# Shaping a minibinder for a YjjG family nucleotidase

The starting design is a helical, 79-residue minibinder that rests mainly through helices 2 and 5 on its target, a noncanonical pyrimidine nucleotidase of the YjjG family from a Flammeovirgaceae bacterium.

Starting design: GLTLKDIEAILNEPRKKSIDKDPAVLIAQLMQVAKDDPALGDAIVKLLDSVSSDDLNAFLKKQGLDVNADNFRKNIRMV

Target: MESVTKLFFDLDHTLWDYDTNARATLLDLYSTFELARFFIDEIHFVQIFKQKNDQLWHRYNLGEIDKFEIRNHRFGYILNAVKNKDINLAQELSNQFIIECPRKKELMPNARKVLDKLSKDFELGIITNGFDETQHTKLKYSNIDHYFKWVVTSESSGYRKPARGIFDFTLDCSEGTQGDMVVIGDNLQTDILGANNAGWKSVWYNPQKESIRPCQLQVHDLIELPMLFL

In silico complex, binder last:
Amino acid sequence: MESVTKLFFDLDHTLWDYDTNARATLLDLYSTFELARFFIDEIHFVQIFKQKNDQLWHRYNLGEIDKFEIRNHRFGYILNAVKNKDINLAQELSNQFIIECPRKKELMPNARKVLDKLSKDFELGIITNGFDETQHTKLKYSNIDHYFKWVVTSESSGYRKPARGIFDFTLDCSEGTQGDMVVIGDNLQTDILGANNAGWKSVWYNPQKESIRPCQLQVHDLIELPMLFL
Amino acid sequence: GLTLKDIEAILNEPRKKSIDKDPAVLIAQLMQVAKDDPALGDAIVKLLDSVSSDDLNAFLKKQGLDVNADNFRKNIRMV
């Protein structure tokens, strides 16, 4: 990592604790919309959300669906899993989730501590497939927006990881070269594949210690990152 | 055995469905196929290791994939 001067982090699941924050939001929705009428319990609702949401984001990242499918149809699929076809309720849940979830503030373990350390020696940025307003809201409400000189989203660049375009956009706006750049992210098929294909360095954030084929520099806790760049 | 023609066939299904035709997205789709079917994934890795870099580079160029043989092998091995 000798030439690296610019560190680009994915946001969701890498710095911002999506699972914890989404769960908290879902529990609020469960109570507010009296979802006990349709689901076995709160755990059942959260599990169905995670299953459907993970499937939709996988398809989005693979280029099979667009932002509209996630934003406008996600809760329809979730309600359909318990045989509820109430389109109006699905839309209300979606609207409230999009507003409330980005305002949650939980971060992945050691995220703030590591950002404090790395910001002293490196320029920091965000590179995310998430939506522009929601990603900025997450940064603001978790109080980490001040660390980042650049926030590159799928909407601001016009491309989603792993497509080359988002990385080329990022090079241009940061005035960097490929040798200056590293991506830190949790997703092999977007963050790591995209960075490698663009000629950037990459670090896989793998807190679950998944190892299918060991071939990529990885950390299991963000606190390990400073040792890689010194 | 598995051949590069088989890889081409695998790429054609996701290519038809993809909103984004970027080469990296197509590689991500191949990675997902390998992840969903580990036996096929292992066969793909073996095939890619057995073909020459020249043959693989020519295949990748024909497919419109802006990636060299070494990086392509690396990407598939990650899953």

Binder helix 2 lies across target Leu62, Pro162, Gln189 and Leu193, while helix 5 meets target Leu188, Ile192 and Leu193. A binder loop hydrogen-bonds to target Gly63, and the binder's last residue to target Arg213. All structures and binding effects here are computed, and none is measured.

Replacements are always in the binder, and target residues are marked as such.

## 1. Positions 24 and 66

What follows from changing alanine 24 to phenylalanine and aspartate 66 to tyrosine?

Computed binding goes down sharply, and no reliable complex emerges. Ala24 in helix 2 sits against target Pro162, while the binder's loop residue Asp66 only grazes target Arg164. A ring may not fit where the methyl group does, though either replacement could be responsible.

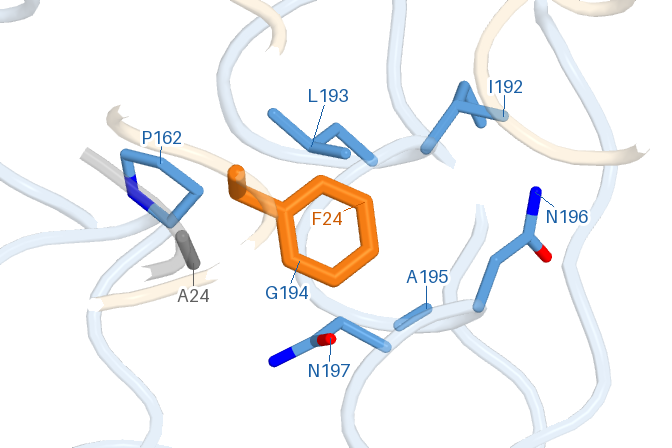
Alanine 24 to phenylalanine, overlaid on the earlier pose near target Pro162 and Asn197, with the old side chain gray, the new orange and target residues blue. The close-ups each come from a single predicted structure, whose polar contacts are dashed; the text goes by what most predictions agree on, which may be fewer bonds.

## 2. Positions 22 and 74

How does changing aspartate 22 to phenylalanine and lysine 74 to glycine fare?

It is strongly disfavored by the calculation, leaving the binder's placement uncertain. Loop residue Asp22 originally touches target Ala163 and hydrogen-bonds to the backbone of target Arg164, which a phenyl ring cannot do. Lys74 has little contact to lose, but glycine might loosen helix 5.

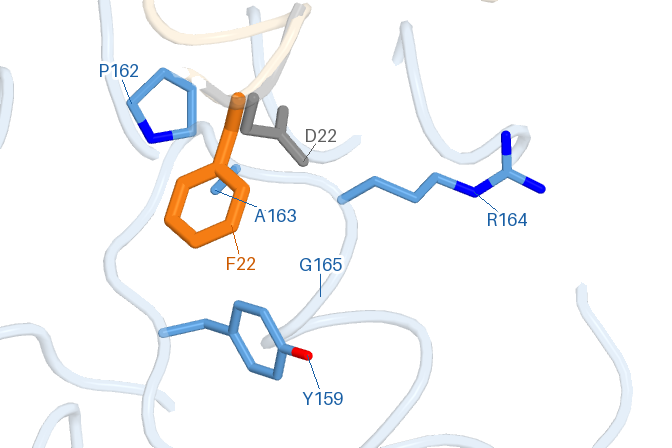
Aspartate 22 to phenylalanine, beside target Ala163 and Arg164.

## 3. Positions 19 and 71

What about isoleucine 19 to arginine with asparagine 71 to leucine?

Predicted binding is improved, and this mutant becomes the current lead. Arg19 keeps the loop's backbone hydrogen bond to target Gly63 and adds a salt bridge to target Asp66. In helix 5, Leu71 rests against target Asn196 and Asn197, where asparagine had no lasting contact. Either gain may contribute.

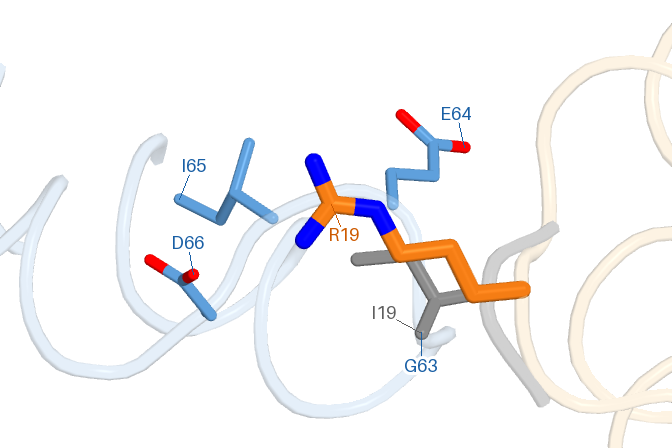
Isoleucine 19 to arginine, near target Gly63 and Asp66.

## 4. Positions 19 and 45

Where does changing arginine 19 to glutamine and valine 45 to methionine leave the design?

It is inferior by the score to the current lead. Neutral Gln19 loses both the salt bridge and the backbone bond, and Met45 in helix 3 gives up valine's contact with target Arg213. New packing elsewhere apparently fails to compensate.

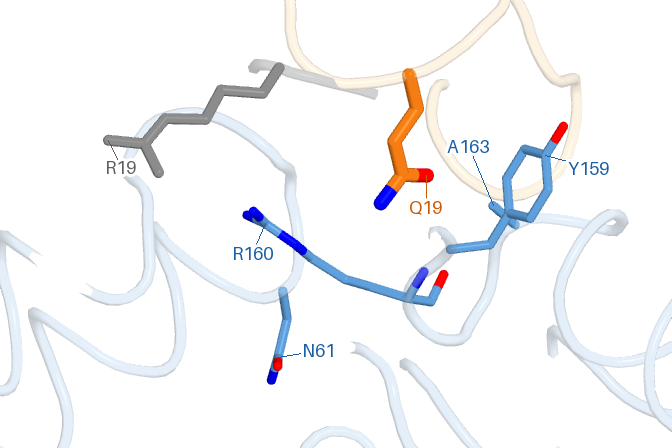
Arginine 19 to glutamine, with the old binder overlaid on the new pose near target Asn61 and Arg160.

## 5. Positions 32 and 78

What comes of glutamine 32 to asparagine plus methionine 78 to tyrosine?

The pair is computed to be highly unfavorable and gives no dependable arrangement. In the lead, Gln32 of helix 2 hydrogen-bonds to target Gln189, and Met78 of helix 5 nestles among target Leu188, Ile192 and Leu193. Asparagine may be too short, or tyrosine too bulky and rigid.

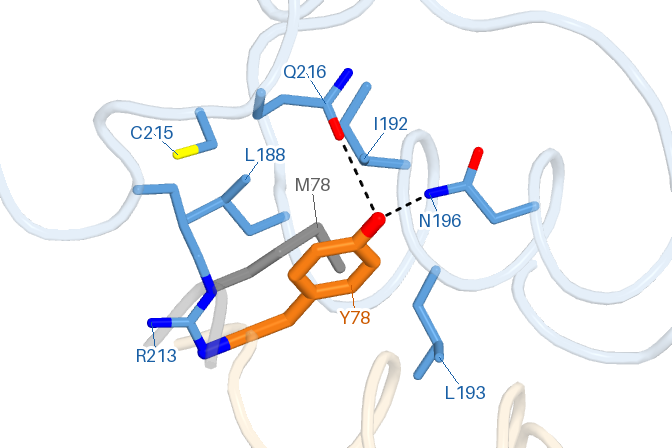
Methionine 78 to tyrosine, among target Leu188, Ile192 and Leu193.

## 6. Positions 19 and 71

How do arginine 19 to valine and leucine 71 to glycine compare with the lead?

Computed binding goes down. Val19 retains the backbone bond to target Gly63 but cannot form a salt bridge, and Gly71 has no side chain to lay against target Asn196 and Asn197. The combined loss probably explains the decline.

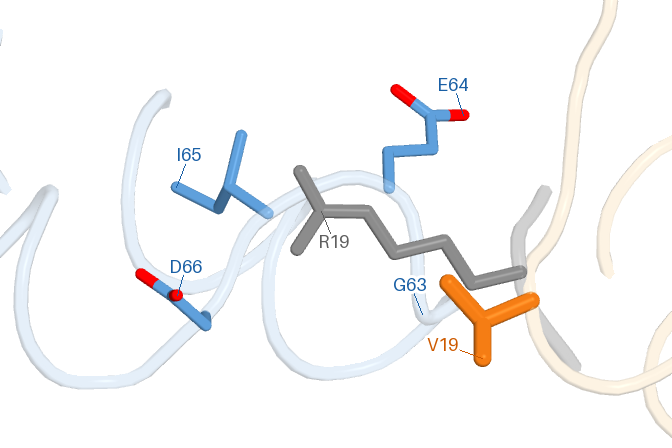
Arginine 19 to valine, near target Gly63 and Asp66.

## 7. Positions 29 and 31

What is the effect of glutamine 29 to asparagine with methionine 31 to histidine?

Predicted binding is greatly reduced, with no trustworthy placement. In the lead's helix 2, Gln29 contacts target Leu62, and Met31 spans target Leu188, Gln189 and Leu193. A shorter amide may lose reach, and polar histidine may suit the leucines poorly.

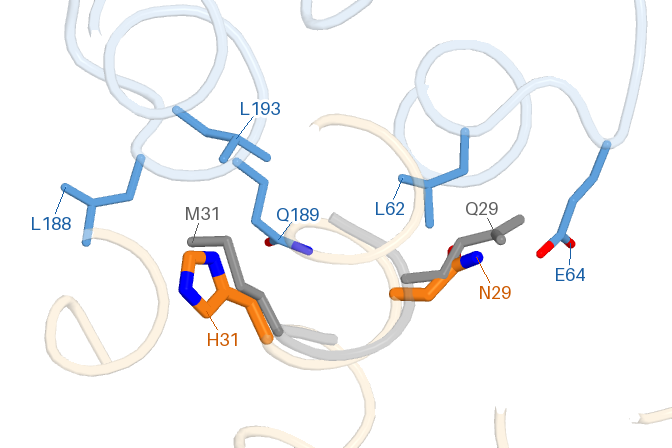
Glutamine 29 to asparagine and methionine 31 to histidine, overlaid on the earlier pose near target Leu62 and Leu193.

## 8. Positions 19 and 31

What happens on changing arginine 19 to proline and methionine 31 to valine?

Predicted binding is essentially unchanged, and the lead stays. Pro19 loses both of arginine's interactions, while Val31 reaches only target Gln189. New contacts, including Ala24 with target Asn197 and Val25 with target Ala163, may compensate. Arg19 is evidently dispensable in some settings.

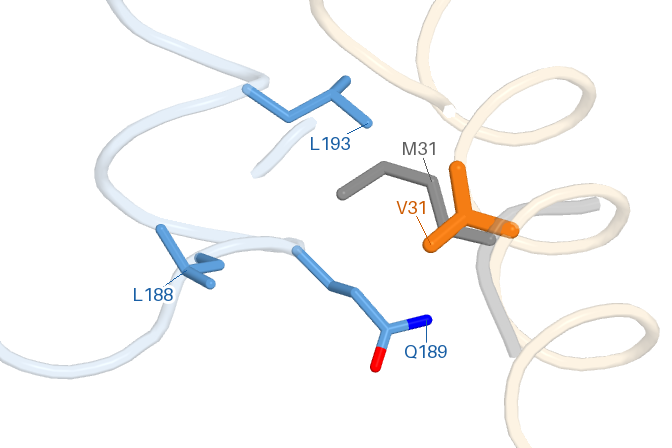
Methionine 31 to valine, facing target Leu188, Gln189 and Leu193.

## 9. Positions 19 and 31

And arginine 19 to serine with methionine 31 to tryptophan?

This mutant is far inferior by the score. Ser19 loses contact, as proline did, while Trp31 keeps methionine's partners. Nearby, Val25 leaves target Leu62, and Ala28 loses its backbone bond to target Gln189. The large indole may be displacing helix 2.

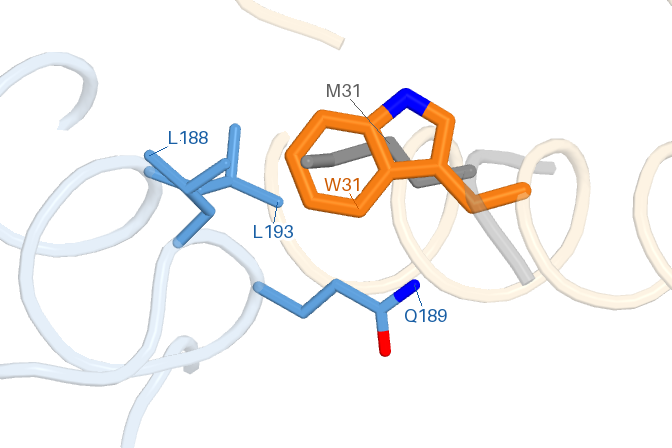
Methionine 31 to tryptophan, facing target Leu188, Gln189 and Leu193.

## 10. Positions 35 and 42

How does the lead respond to lysine 35 to alanine and aspartate 42 to leucine?

Computed binding drops steeply. Lys35 in helix 2 only brushes target Gln189, whereas Asp42 in helix 3 forms a salt bridge with target Arg213. Neither replacement holds a contact, and Gln32 loses its bond to target Gln189. The missing polar links are plausible causes.

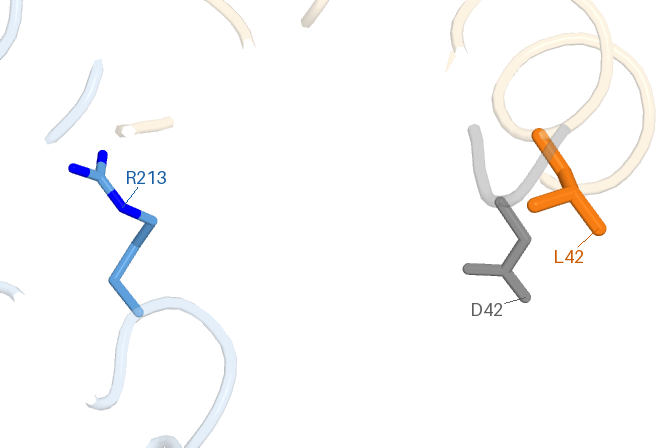
Aspartate 42 to leucine, beside target Arg213.

## 11. Positions 24 and 75

What results from alanine 24 to asparagine and asparagine 75 to aspartate?

The pair is computed to be favorable and joins the current lead. Asn24 keeps alanine's packing against target Pro162, and its amide adds hydrogen bonds to that residue's backbone and to target Asn197. Asp75 in helix 5 preserves the contacts with target Leu193 and Asn197. This suggests a gain at position 24, although neither replacement is tested alone.

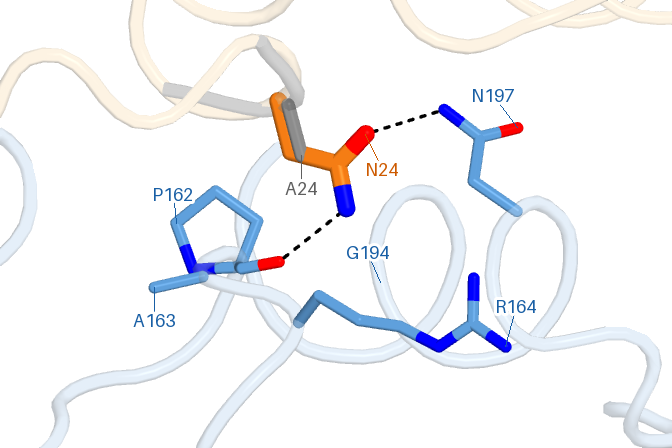
Alanine 24 to asparagine, near target Pro162 and Asn197.

## 12. Positions 71 and 74

What do leucine 71 to glutamate and lysine 74 to glycine do?

Computed binding stays about level, so neither is kept. Glu71 merely skims target Asn197, Gly74 loses lysine's faint contacts, and Arg19 loses both its interactions. The contacts do not explain this tolerance, but glycine's acceptance here points toward Phe22 as the problem in mutant 2.

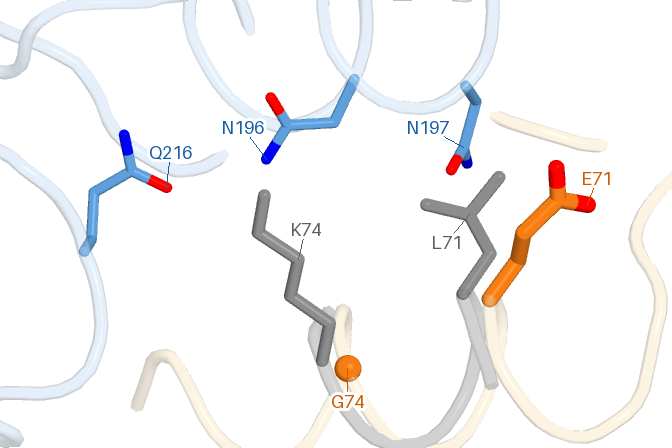
Leucine 71 to glutamate and lysine 74 to glycine, near target Asn196, Asn197 and Gln216.

## 13. Positions 31 and 77

How about methionine 31 to phenylalanine with arginine 77 to glutamine?

Predicted binding is about the same, and the lead stands. Phe31 keeps contact with target Gln189 and trades target Leu193 for its neighbor in space, Leu188, perhaps an even hydrophobic exchange. Position 77 in helix 5 hardly meets the target with either side chain.

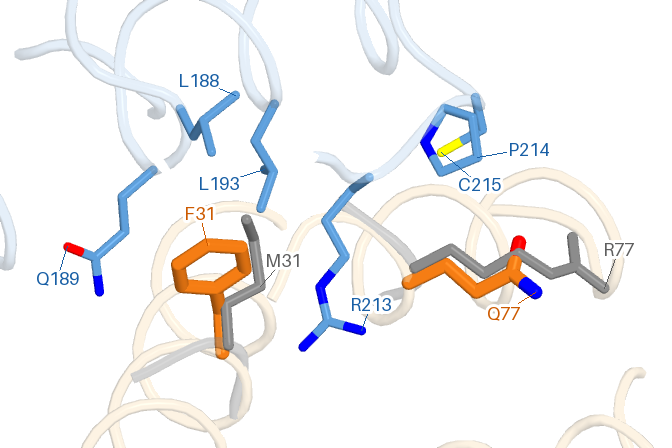
Methionine 31 to phenylalanine and arginine 77 to glutamine, with target Leu188, Gln189 and Arg213.

## 14. Positions 17 and 71

What follows from lysine 17 to arginine and leucine 71 to alanine?

The calculation shows no clear preference, and the lead is retained. Arg17 in helix 1 gains a salt bridge to target Glu64, but Arg19 loses its own, and small Ala71 gives up most of leucine's packing. These effects may cancel.

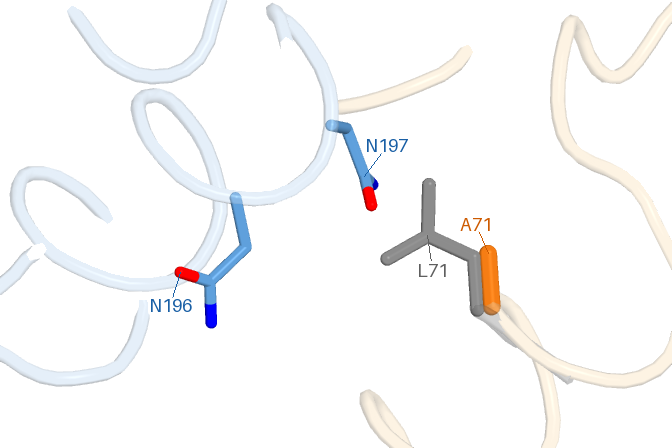
Leucine 71 to alanine, beside target Asn196 and Asn197.

## 15. Positions 71 and 78

How does changing leucine 71 to proline and methionine 78 to valine turn out?

It is heavily disfavored by the calculation, which finds no convincing complex. Proline may distort helix 5 where leucine met target Asn196 and Asn197. Valine may also fall short of target Ile192 and Leu193, which methionine reaches.

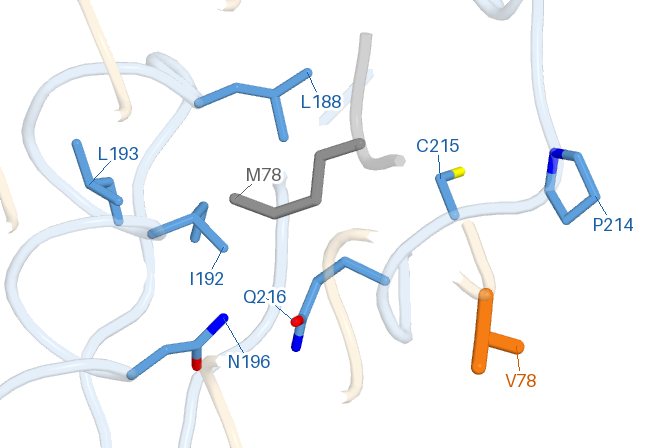
Methionine 78 to valine, overlaid on the earlier pose near target Ile192 and Leu193.

## 16. Positions 14 and 74

What comes of proline 14 to leucine with lysine 74 to glutamine?

Computed binding goes up, making this mutant the current lead. Position 14 has no lasting target contact before or after, and position 74 remains marginal, so direct contacts do not explain it. Elsewhere, Asp20 gains a salt bridge to target Arg160, and Gln29 a hydrogen bond to the backbone of target Leu62. Removing proline might let helix 1 and the following loop settle differently.

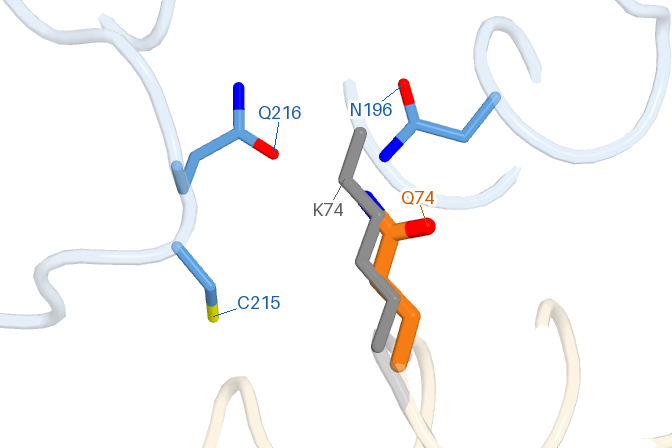
Lysine 74 to glutamine, near target Asn196, Cys215 and Gln216.

## 17. Positions 27 and 28

What is the effect of isoleucine 27 to valine and alanine 28 to isoleucine?

Predicted binding is sharply reduced. In helix 2, the shorter Val27 scarcely reaches target Leu193. Ile28 presses against target Pro162 and Gln189, but the latter loses its hydrogen bonds with binder residues 28 and 32. Added bulk may wedge the helix out of position.

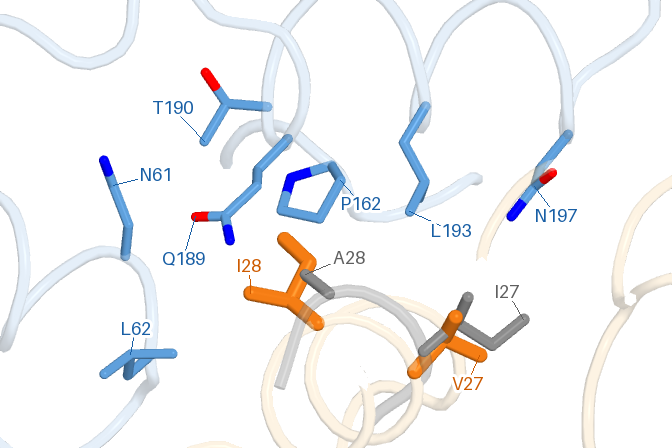
Isoleucine 27 to valine and alanine 28 to isoleucine, near target Pro162, Gln189 and Leu193.

## What the target wants

The best design is mutant 16, far superior by the score to the start. It carries Leu14, Arg19, Asn24, Leu71, Gln74 and Asp75.

Final design: GLTLKDIEAILNELRKKSRDKDPNVLIAQLMQVAKDDPALGDAIVKLLDSVSSDDLNAFLKKQGLDVNADLFRQDIRMV

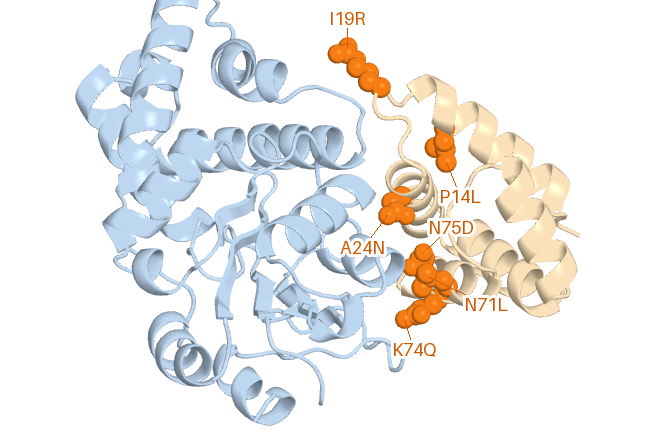
The final complex, with the target pale blue, the binder pale orange and side chains that differ from the start as orange spheres.

The predictions favor a close-fitting helix 2. It has a compact hydrogen-bonding amide at 24, a small residue at 28, and glutamines at 29 and 32 that reach target Leu62 and Gln189. Hydrophobic residues at 25, 27 and 31 cover target Leu62, Pro162 and Leu193, with valine or phenylalanine tolerated at 31 in the pairs tried.

In helix 5, they favor flexible, hydrophobic Met78 against target Ile192 and Leu193, and a hydrogen-bond partner for target Asn197 at 75. Positions 71 and 74 are more forgiving. Around the edge, binder Lys17, Arg19, Asp20 and Asp66 pair with target Glu64, Asp66, Arg160 and Arg164, respectively, though not every bridge is essential.

The predictions argue against aromatic rings at 22, 24 and 78, bulk at 28, histidine or tryptophan at 31, leucine at 42, proline at 71, and shorter side chains at 27, 29, 32 and 78. Each of these cautions is inferred from paired replacements.